Biochemist: Which surface does this nanobody cover on its target, 4a-hydroxytetrahydrobiopterin dehydratase from Flavobacteriales?

The target sequence: MNTHGLNKSLKNLKYNWKIIDNKIQIKVEFKDFVTAFEFMQEISKECIRINHHPNWTNSYNKLKISLFTHDLQKITDLDFKLAKIIDHKLSEYKI

The starting nanobody: QVQLVESGGGLVQPGRSLRLSCAASGYTISNAGVAWYRQAPGKQRELVASITSFNFLMYADSVKGRFTISRDNGKNTVYLQMNSLKPEDTAVYYCNVLRPDYWGQGTQVTVSS

A model of the two together, with the target as the first chain:
């Protein structure tokens, strides 16, 4: 995906996704751990369905999500597909 | 439009049991995780028990082995069975849906001689 495609796809996302180290990344803060864990379980179901998985770090109520296509060593449409799924689920939470 | 209505609180002696209920309307309780929180006077609200949407159970250490969270999807209701109650369990108990973040108004539980 070229720079024009990356910028267009990034603008189509609802939340504050950034390009960091050639990955698309978001940081989210939930009210507590159980709420963050519920979100992660819901997203995990979608990851299995589309066979695409994030690199993510959770500390209590904080969750950092990084998306990248390892096989192609770049950001792809599949990363943005998962980001859109994440955006949709995030809209259902108070964050 | 969504309402969570807690019931079953009251005044009880130490060592007794209570069962709290949280009836939901305008929301299907099986769609997301649900939790019970409590707040004692002068303290911050704390998690007591939760069931995630994937039926993963969590309990605060202070209630583990004494309290049981459950839900009945057919009745659209969440329960908290509270056994072996202690004065330290005195609090307002709140039902919460984790997604979206909806709260009931709470029910008072007082454990006292």
């Amino acid at each position: 995906m070229n720079t024009h495609g990356l910028n267009k796809s990034l603008k189509n996302l609802k939340y504050n996704w950034k390009i960091i180290d050639n990955k698309i990344q978001i940081k989210v803060e939930f009210k507590d751990f159980v709420t963050a864990f519920e979100f992660m379980q819901e997203i995990s179901k979608e990851c299995i369905r589309i066979n695409h998985h994030p690199n993510w770090t959770n500390s209590y109520n904080k969750l950092k999500i990084s998306l990248f296509t390892h096989d192609l060593q770049k950001i792809t449409d599949l990363d943005f597909k998962l980001a859109k799924i994440i955006d949709h689920k995030l809209s259902e939470y108070k964050i | 439009q969504v309402q969570l209505v807690e019931s079953g609180g009251g005044l009880v002696q130490p060592g007794r049991s209570l069962r709290l209920s949280c009836a939901a309307s305008g929301y299907t309780i099986s769609n997301a995780g649900v939790a019970w929180y409590r707040q004692a006077p002068g303290k911050q609200r704390e998690l007591v028990a939760s069931i995630t949407s994937f039926n993963f159970l969590m309990y605060a250490d202070s209630v583990k082995g004494r309290f049981t969270i459950s839900r009945d999807n057919g009745k659209n209701t969440v329960y908290l069975q509270m056994n072996s109650l202690k004065p330290e369990d005195t609090a307002v108990y709140y039902c919460n849906v984790l997604r979206p973040d909806y709260w009931g108004q709470g029910t008072q539980v007082t454990v006292s001689s």

Structural biologist: A largely helical patch, with hydrophobic Val34 and Phe37 beside polar Glu38, Gln41 and Glu42, flanked by Lys31 and Glu92. Numbering is sequential along each chain, not an antibody scheme. All structures and binding effects here are computed estimates awaiting experimental confirmation.

Biochemist: Could proline in place of the binder's Leu98 give a tighter hold?

Structural biologist: No, a far looser predicted hold. Leu98, in CDR3, rests against the target's Val34 and Glu38; with proline, no reliable complex emerges. Proline's short ring probably sacrifices that packing and constrains the backbone.

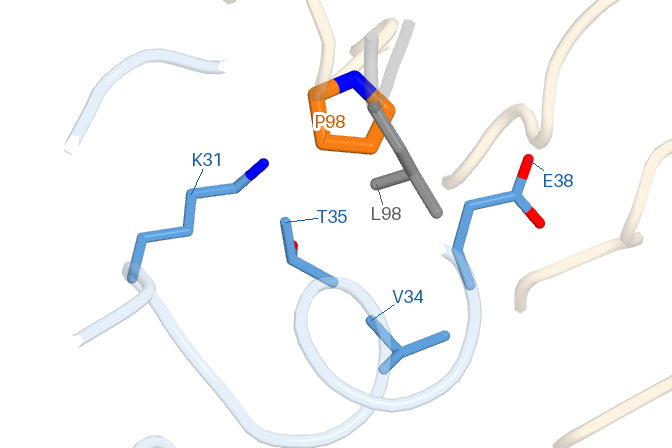
Proline in place of Leu98, overlaid on the parent's pose near target Val34 and Glu38, with the old side chain gray, the new orange and target residues blue. Dashes in these pictures mark polar contacts in a single prediction; the text follows the consensus of the predictions, so the two can differ.

Biochemist: Is complex formation favoured by tyrosine in place of Ser50 plus glutamine in place of Asp101?

Structural biologist: Strongly disfavoured in the prediction, with no dependable pose. Ser50, in CDR2, grazes the target's Val34, and Asp101, in CDR3, forms a salt bridge with its Lys31. Crowding, lost charge or both could be responsible.

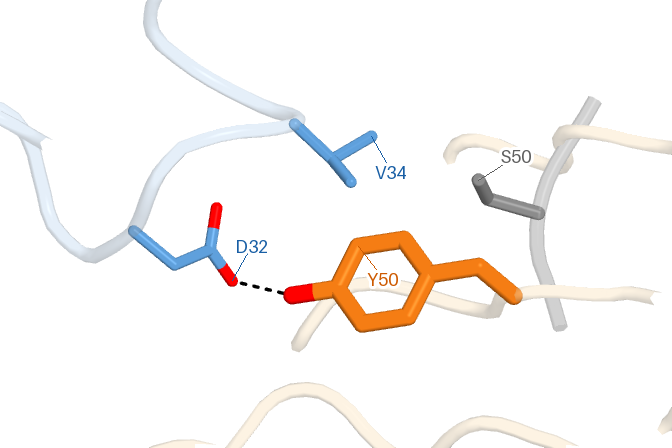
Tyrosine in place of Ser50, near target Asp32 and Val34.

Biochemist: Is a design with valine in place of Ser50 and leucine in place of Thr52 worth synthesizing?

Structural biologist: Probably not; predicted binding looks unchanged. Valine still only brushes Val34. In CDR2, leucine trades threonine's hydrogen bond to the target's Gln41 for packing against Phe37, Glu38 and Gln41. The binder's Ser53 gains hydrogen bonds while framework packing is lost, perhaps cancelling out.

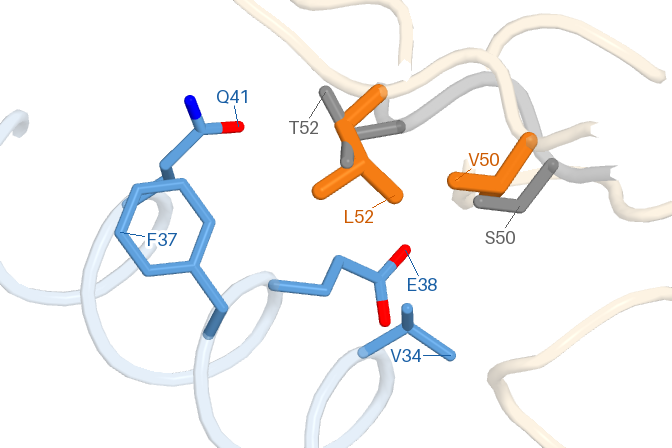
Leucine in place of Thr52 and valine in place of Ser50, near target Val34, Phe37, Glu38 and Gln41.

Biochemist: Methionine in place of Phe54: gain, loss or wash?

Structural biologist: A predicted gain, so this becomes the parent sequence. This CDR2 residue keeps its contact with the target's Gln41 and now reaches Lys45. A flexible chain may settle along those long side chains better than a rigid ring.

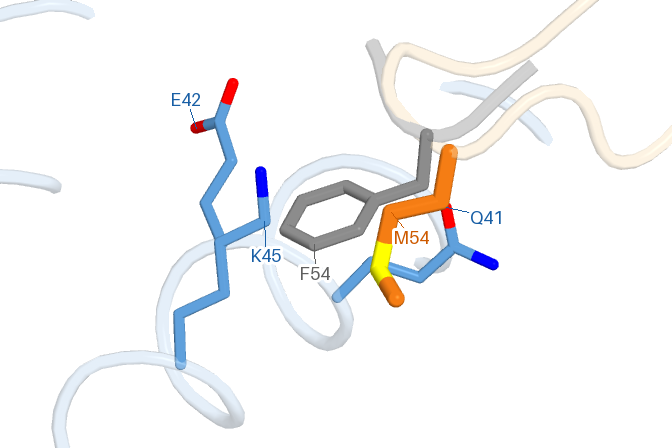
Methionine in place of Phe54, near target Gln41 and Lys45.

Biochemist: With methionine in place of Ser53 and histidine in place of Pro100, does the binder hold on more tightly?

Structural biologist: Seemingly yes, by prediction, and both carry forward. Met53 loses serine's side-chain hydrogen bond to the target's Glu38, keeps the backbone one, and lies across Glu38, Gln41, Glu42 and Lys45. His100, in CDR3, packs against Glu92, which proline hardly reached. The binder's Met54 also gains a backbone hydrogen bond to Gln41. Neither substitution can claim the credit alone.

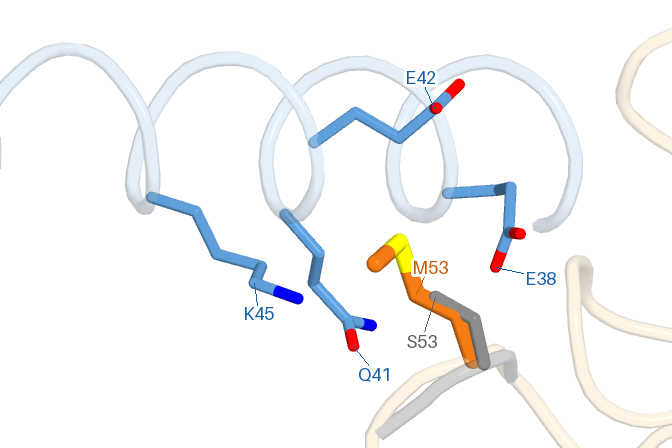
Methionine in place of Ser53, near target Glu38, Gln41, Glu42 and Lys45.

Biochemist: Do alanine in place of Ser50 and isoleucine in place of Met58 improve on the parent sequence?

Structural biologist: Yes, a predicted improvement, and both join the parent sequence. Ala50 now sits against the target's Val34. Ile58, in CDR2, keeps only Val34 from methionine's contacts with Phe33, Val34 and Phe37, while the binder's Thr52 picks up Phe37. Together they may fit more snugly around the valine.

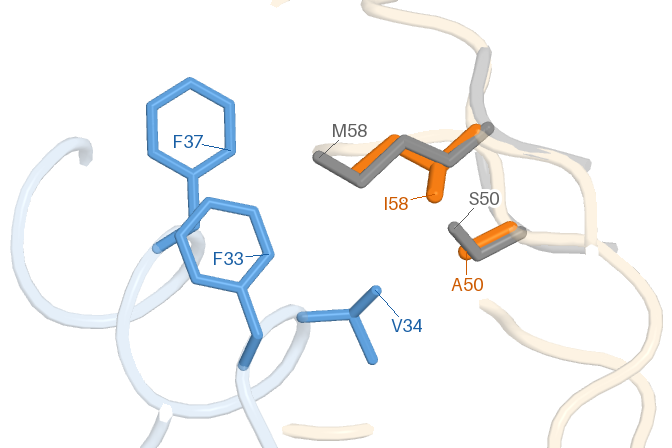
Isoleucine in place of Met58 and alanine in place of Ser50, near target Phe33, Val34 and Phe37.

Biochemist: Could tyrosine in place of Arg99 tighten the hold?

Structural biologist: No, the modelled hold is much looser. Arg99, in CDR3, forms salt bridges with the target's Glu42 and Glu92, despite like-charged Lys89 nearby. Tyrosine keeps the packing and hydrogen-bonds to Lys89, but that apparently cannot replace the charge pairing.

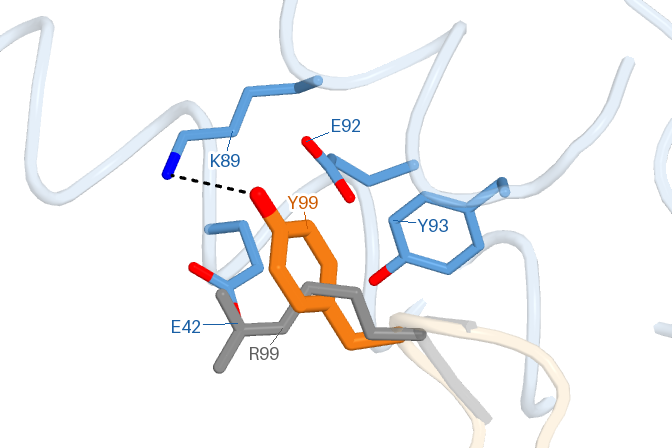
Tyrosine in place of Arg99, near target Glu42, Lys89, Glu92 and Tyr93.

Biochemist: Is the complex favoured by aspartate in place of Gly33 with methionine in place of Leu98?

Structural biologist: Heavily disfavoured, with no convincing pose predicted. Gly33, in CDR1, hydrogen-bonds through its backbone to the target's Glu38. Aspartate could crowd and repel that glutamate, but Leu98's packing is at stake too, so blame is uncertain.

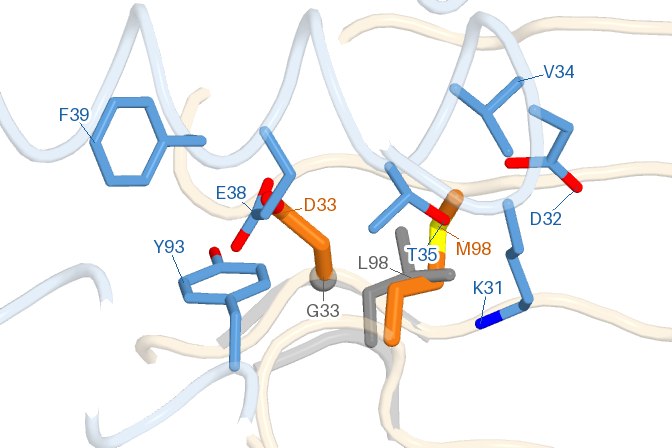
Methionine in place of Leu98 and aspartate in place of Gly33, overlaid on the parent's pose near target Val34 and Glu38.

Biochemist: Are lysine in place of Arg99 and leucine in place of Asp101 worth making together?

Structural biologist: No, that design is expected to bind worse. Lysine preserves both salt bridges, whereas leucine merely touches the target's Lys31, where aspartate paired with its charge. That loss is a plausible cause, though lysine may contribute.

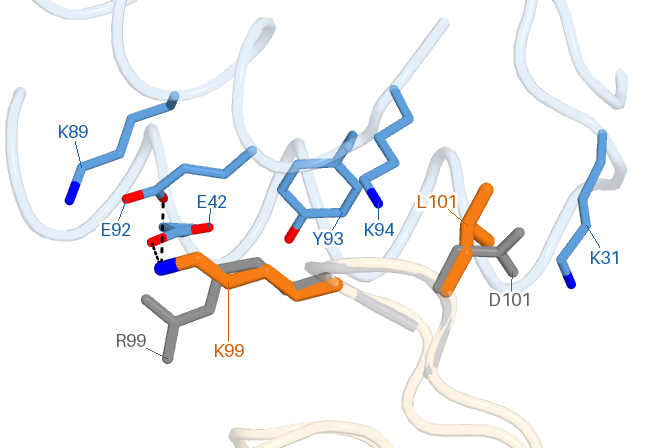
Lysine in place of Arg99 and leucine in place of Asp101, near target Lys31, Glu42 and Glu92.

Biochemist: A quick check on glutamate in place of Met54: gain, loss or wash?

Structural biologist: A predicted loss. Glutamate forms a salt bridge with the target's Lys45, but gives up methionine's packing there and the backbone hydrogen bond to Gln41. The new charge pair may not repay the cost of shedding water.

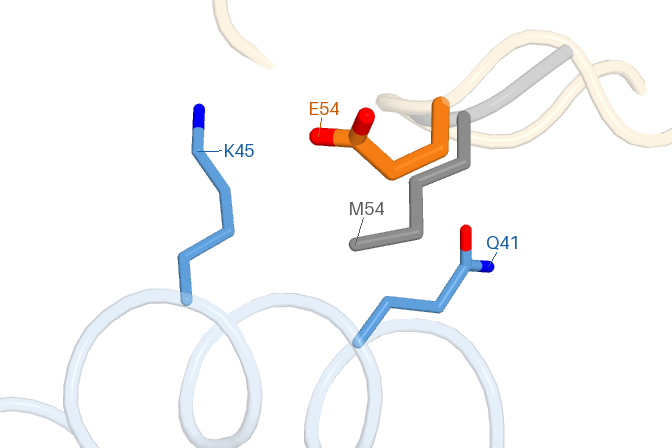
Glutamate in place of Met54, near target Gln41 and Lys45.

Biochemist: Does the binder grip more tightly with arginine in place of Gly33?

Structural biologist: Seemingly not; its predicted grip loosens greatly, and no trustworthy pose remains. Although arginine complements the charge of the target's Glu38, glycine's close backbone approach probably leaves no room for it.

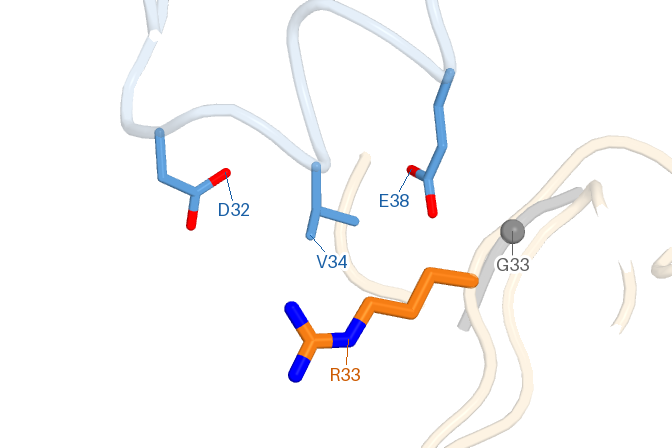
Arginine in place of Gly33, near target Asp32, Val34 and Glu38.

Biochemist: Do isoleucine in place of Leu98 and glutamine in place of His100 improve on the parent sequence?

Structural biologist: No, a large predicted step backward. Isoleucine keeps the target's Val34 and Glu38 and adds Thr35, but glutamine scarcely reaches Glu92. The binder's Tyr37, Ala50 and Phe56 also lose packing. Isoleucine's branching might shift the fit, though either substitution could be responsible.

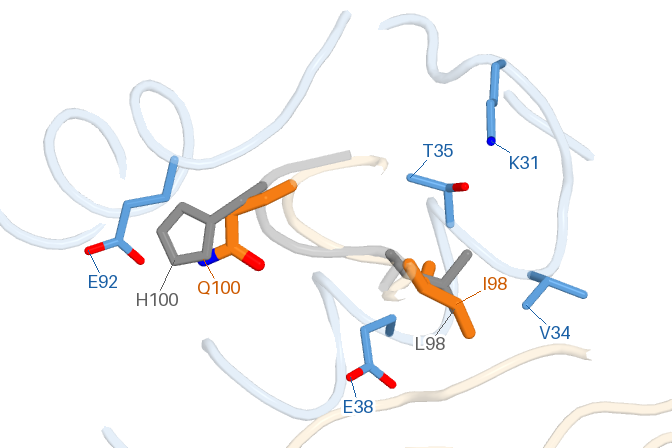
Isoleucine in place of Leu98 and glutamine in place of His100, near target Val34, Thr35, Glu38 and Glu92.

Biochemist: Could histidine in place of Met53 and valine in place of Ile58 strengthen the hold?

Structural biologist: No, the computed hold is looser. Histidine adds a hydrogen bond to the target's Glu38 but misses Lys45, while valine still touches Val34. Neighbouring binder residues lose contacts with Phe37 and Gln41, suggesting that CDR2 sits less well.

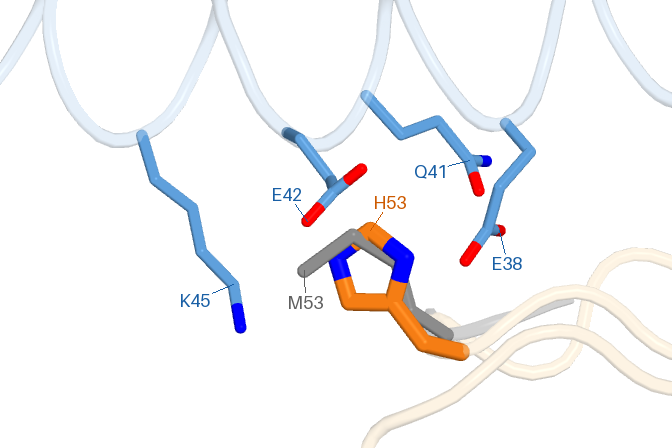
Histidine in place of Met53, near target Glu38, Gln41, Glu42 and Lys45.

Biochemist: Is complex formation favoured by phenylalanine in place of Leu98?

Structural biologist: Strongly disfavoured; the prediction finds no credible arrangement. The ring is hydrophobic, but probably too bulky for leucine's space against the target's Val34 and Glu38.

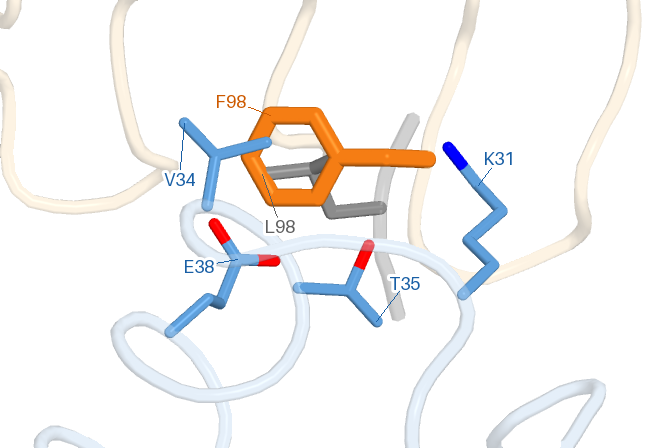
Phenylalanine in place of Leu98, near target Val34 and Glu38.

Biochemist: Is it worth synthesizing aspartate in place of Thr28 with serine in place of Met53?

Structural biologist: Probably not; expected binding is about the same. Position 28, in CDR1, makes no lasting target contact either way. Serine exchanges methionine's packing for its original hydrogen bond to Glu38, and the binder's Gly33 loses its bond to that residue. Methionine therefore seems dispensable here.

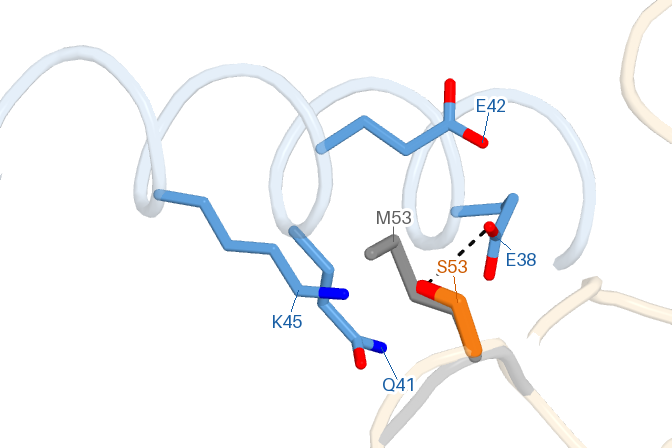
Serine in place of Met53, near target Glu38, Gln41, Glu42 and Lys45.

Biochemist: Serine in place of Phe56 with lysine in place of Ile58: gain, loss or wash?

Structural biologist: A modelled loss. Phe56, in CDR2, lies against the target's Phe37 and Gln41; serine offers only a hydrogen bond to Gln41. Lysine still touches Val34 but brings charge to a hydrophobic patch. Either could hurt.

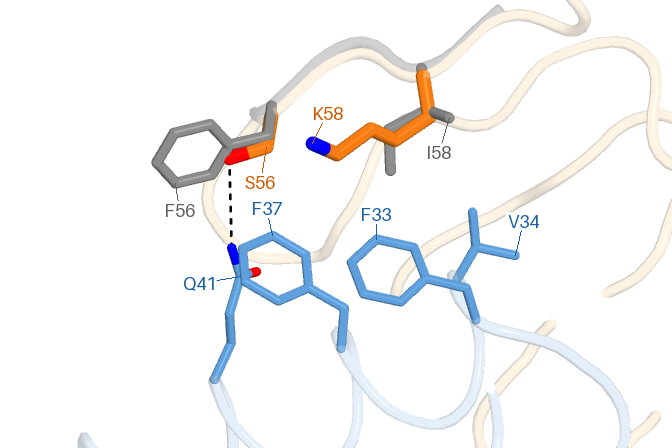
Serine in place of Phe56 and lysine in place of Ile58, near target Val34, Phe37 and Gln41.

Biochemist: Does the binder hold more tightly with valine in place of Ile58 and tyrosine in place of Arg99?

Structural biologist: Seemingly not; the predicted grip is far weaker. Valine retains the target's Val34, while tyrosine again forfeits the salt bridges to Glu42 and Glu92. Tyrosine alone gives a large loss, so it is the likely cause.

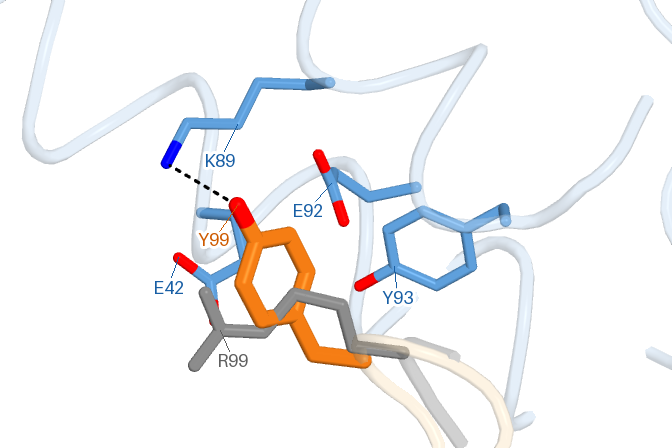
Tyrosine in place of Arg99, near target Glu42, Lys89, Glu92 and Tyr93.

Biochemist: Which design is best overall?

Structural biologist: The one carrying Ala50, Met53, Met54, Ile58 and His100. Its modelled interface is confident, and it is predicted to bind far better than the starting nanobody.

Its sequence: QVQLVESGGGLVQPGRSLRLSCAASGYTISNAGVAWYRQAPGKQRELVAAITMMNFLIYADSVKGRFTISRDNGKNTVYLQMNSLKPEDTAVYYCNVLRHDYWGQGTQVTVSS

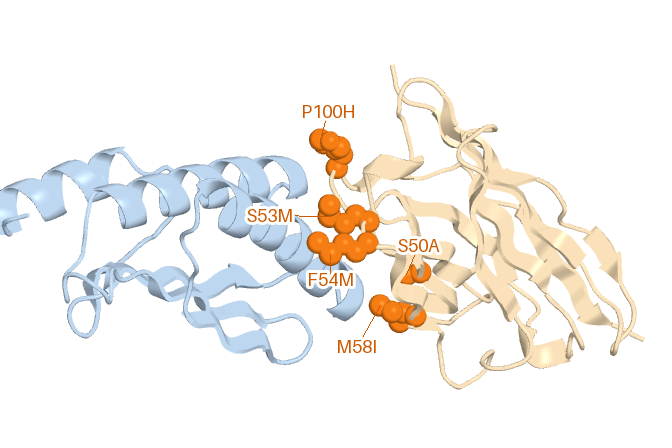
The final complex, with the target pale blue, the binder pale orange and side chains that differ from the start as orange spheres.

Biochemist: So what does this target want from a binder?

Structural biologist: The predictions favour keeping Gly33 and Leu98 against the target's Glu38 and Val34, a positive residue at binder position 99 between Glu42 and Glu92, and probably Asp101 opposite Lys31.

They also favour flexible, uncharged Met54 along the target's Gln41 and Lys45. Support for hydrophobic Ala50, Phe56 and Ile58 around Val34 and Phe37, and for His100 against Glu92, comes only from paired substitutions. Position 53 accepts methionine or serine.

They argue against bulk at binder position 33, proline or an aromatic ring at 98, glutamate at 54, and trading the salt bridges at 99 for a hydrogen bond.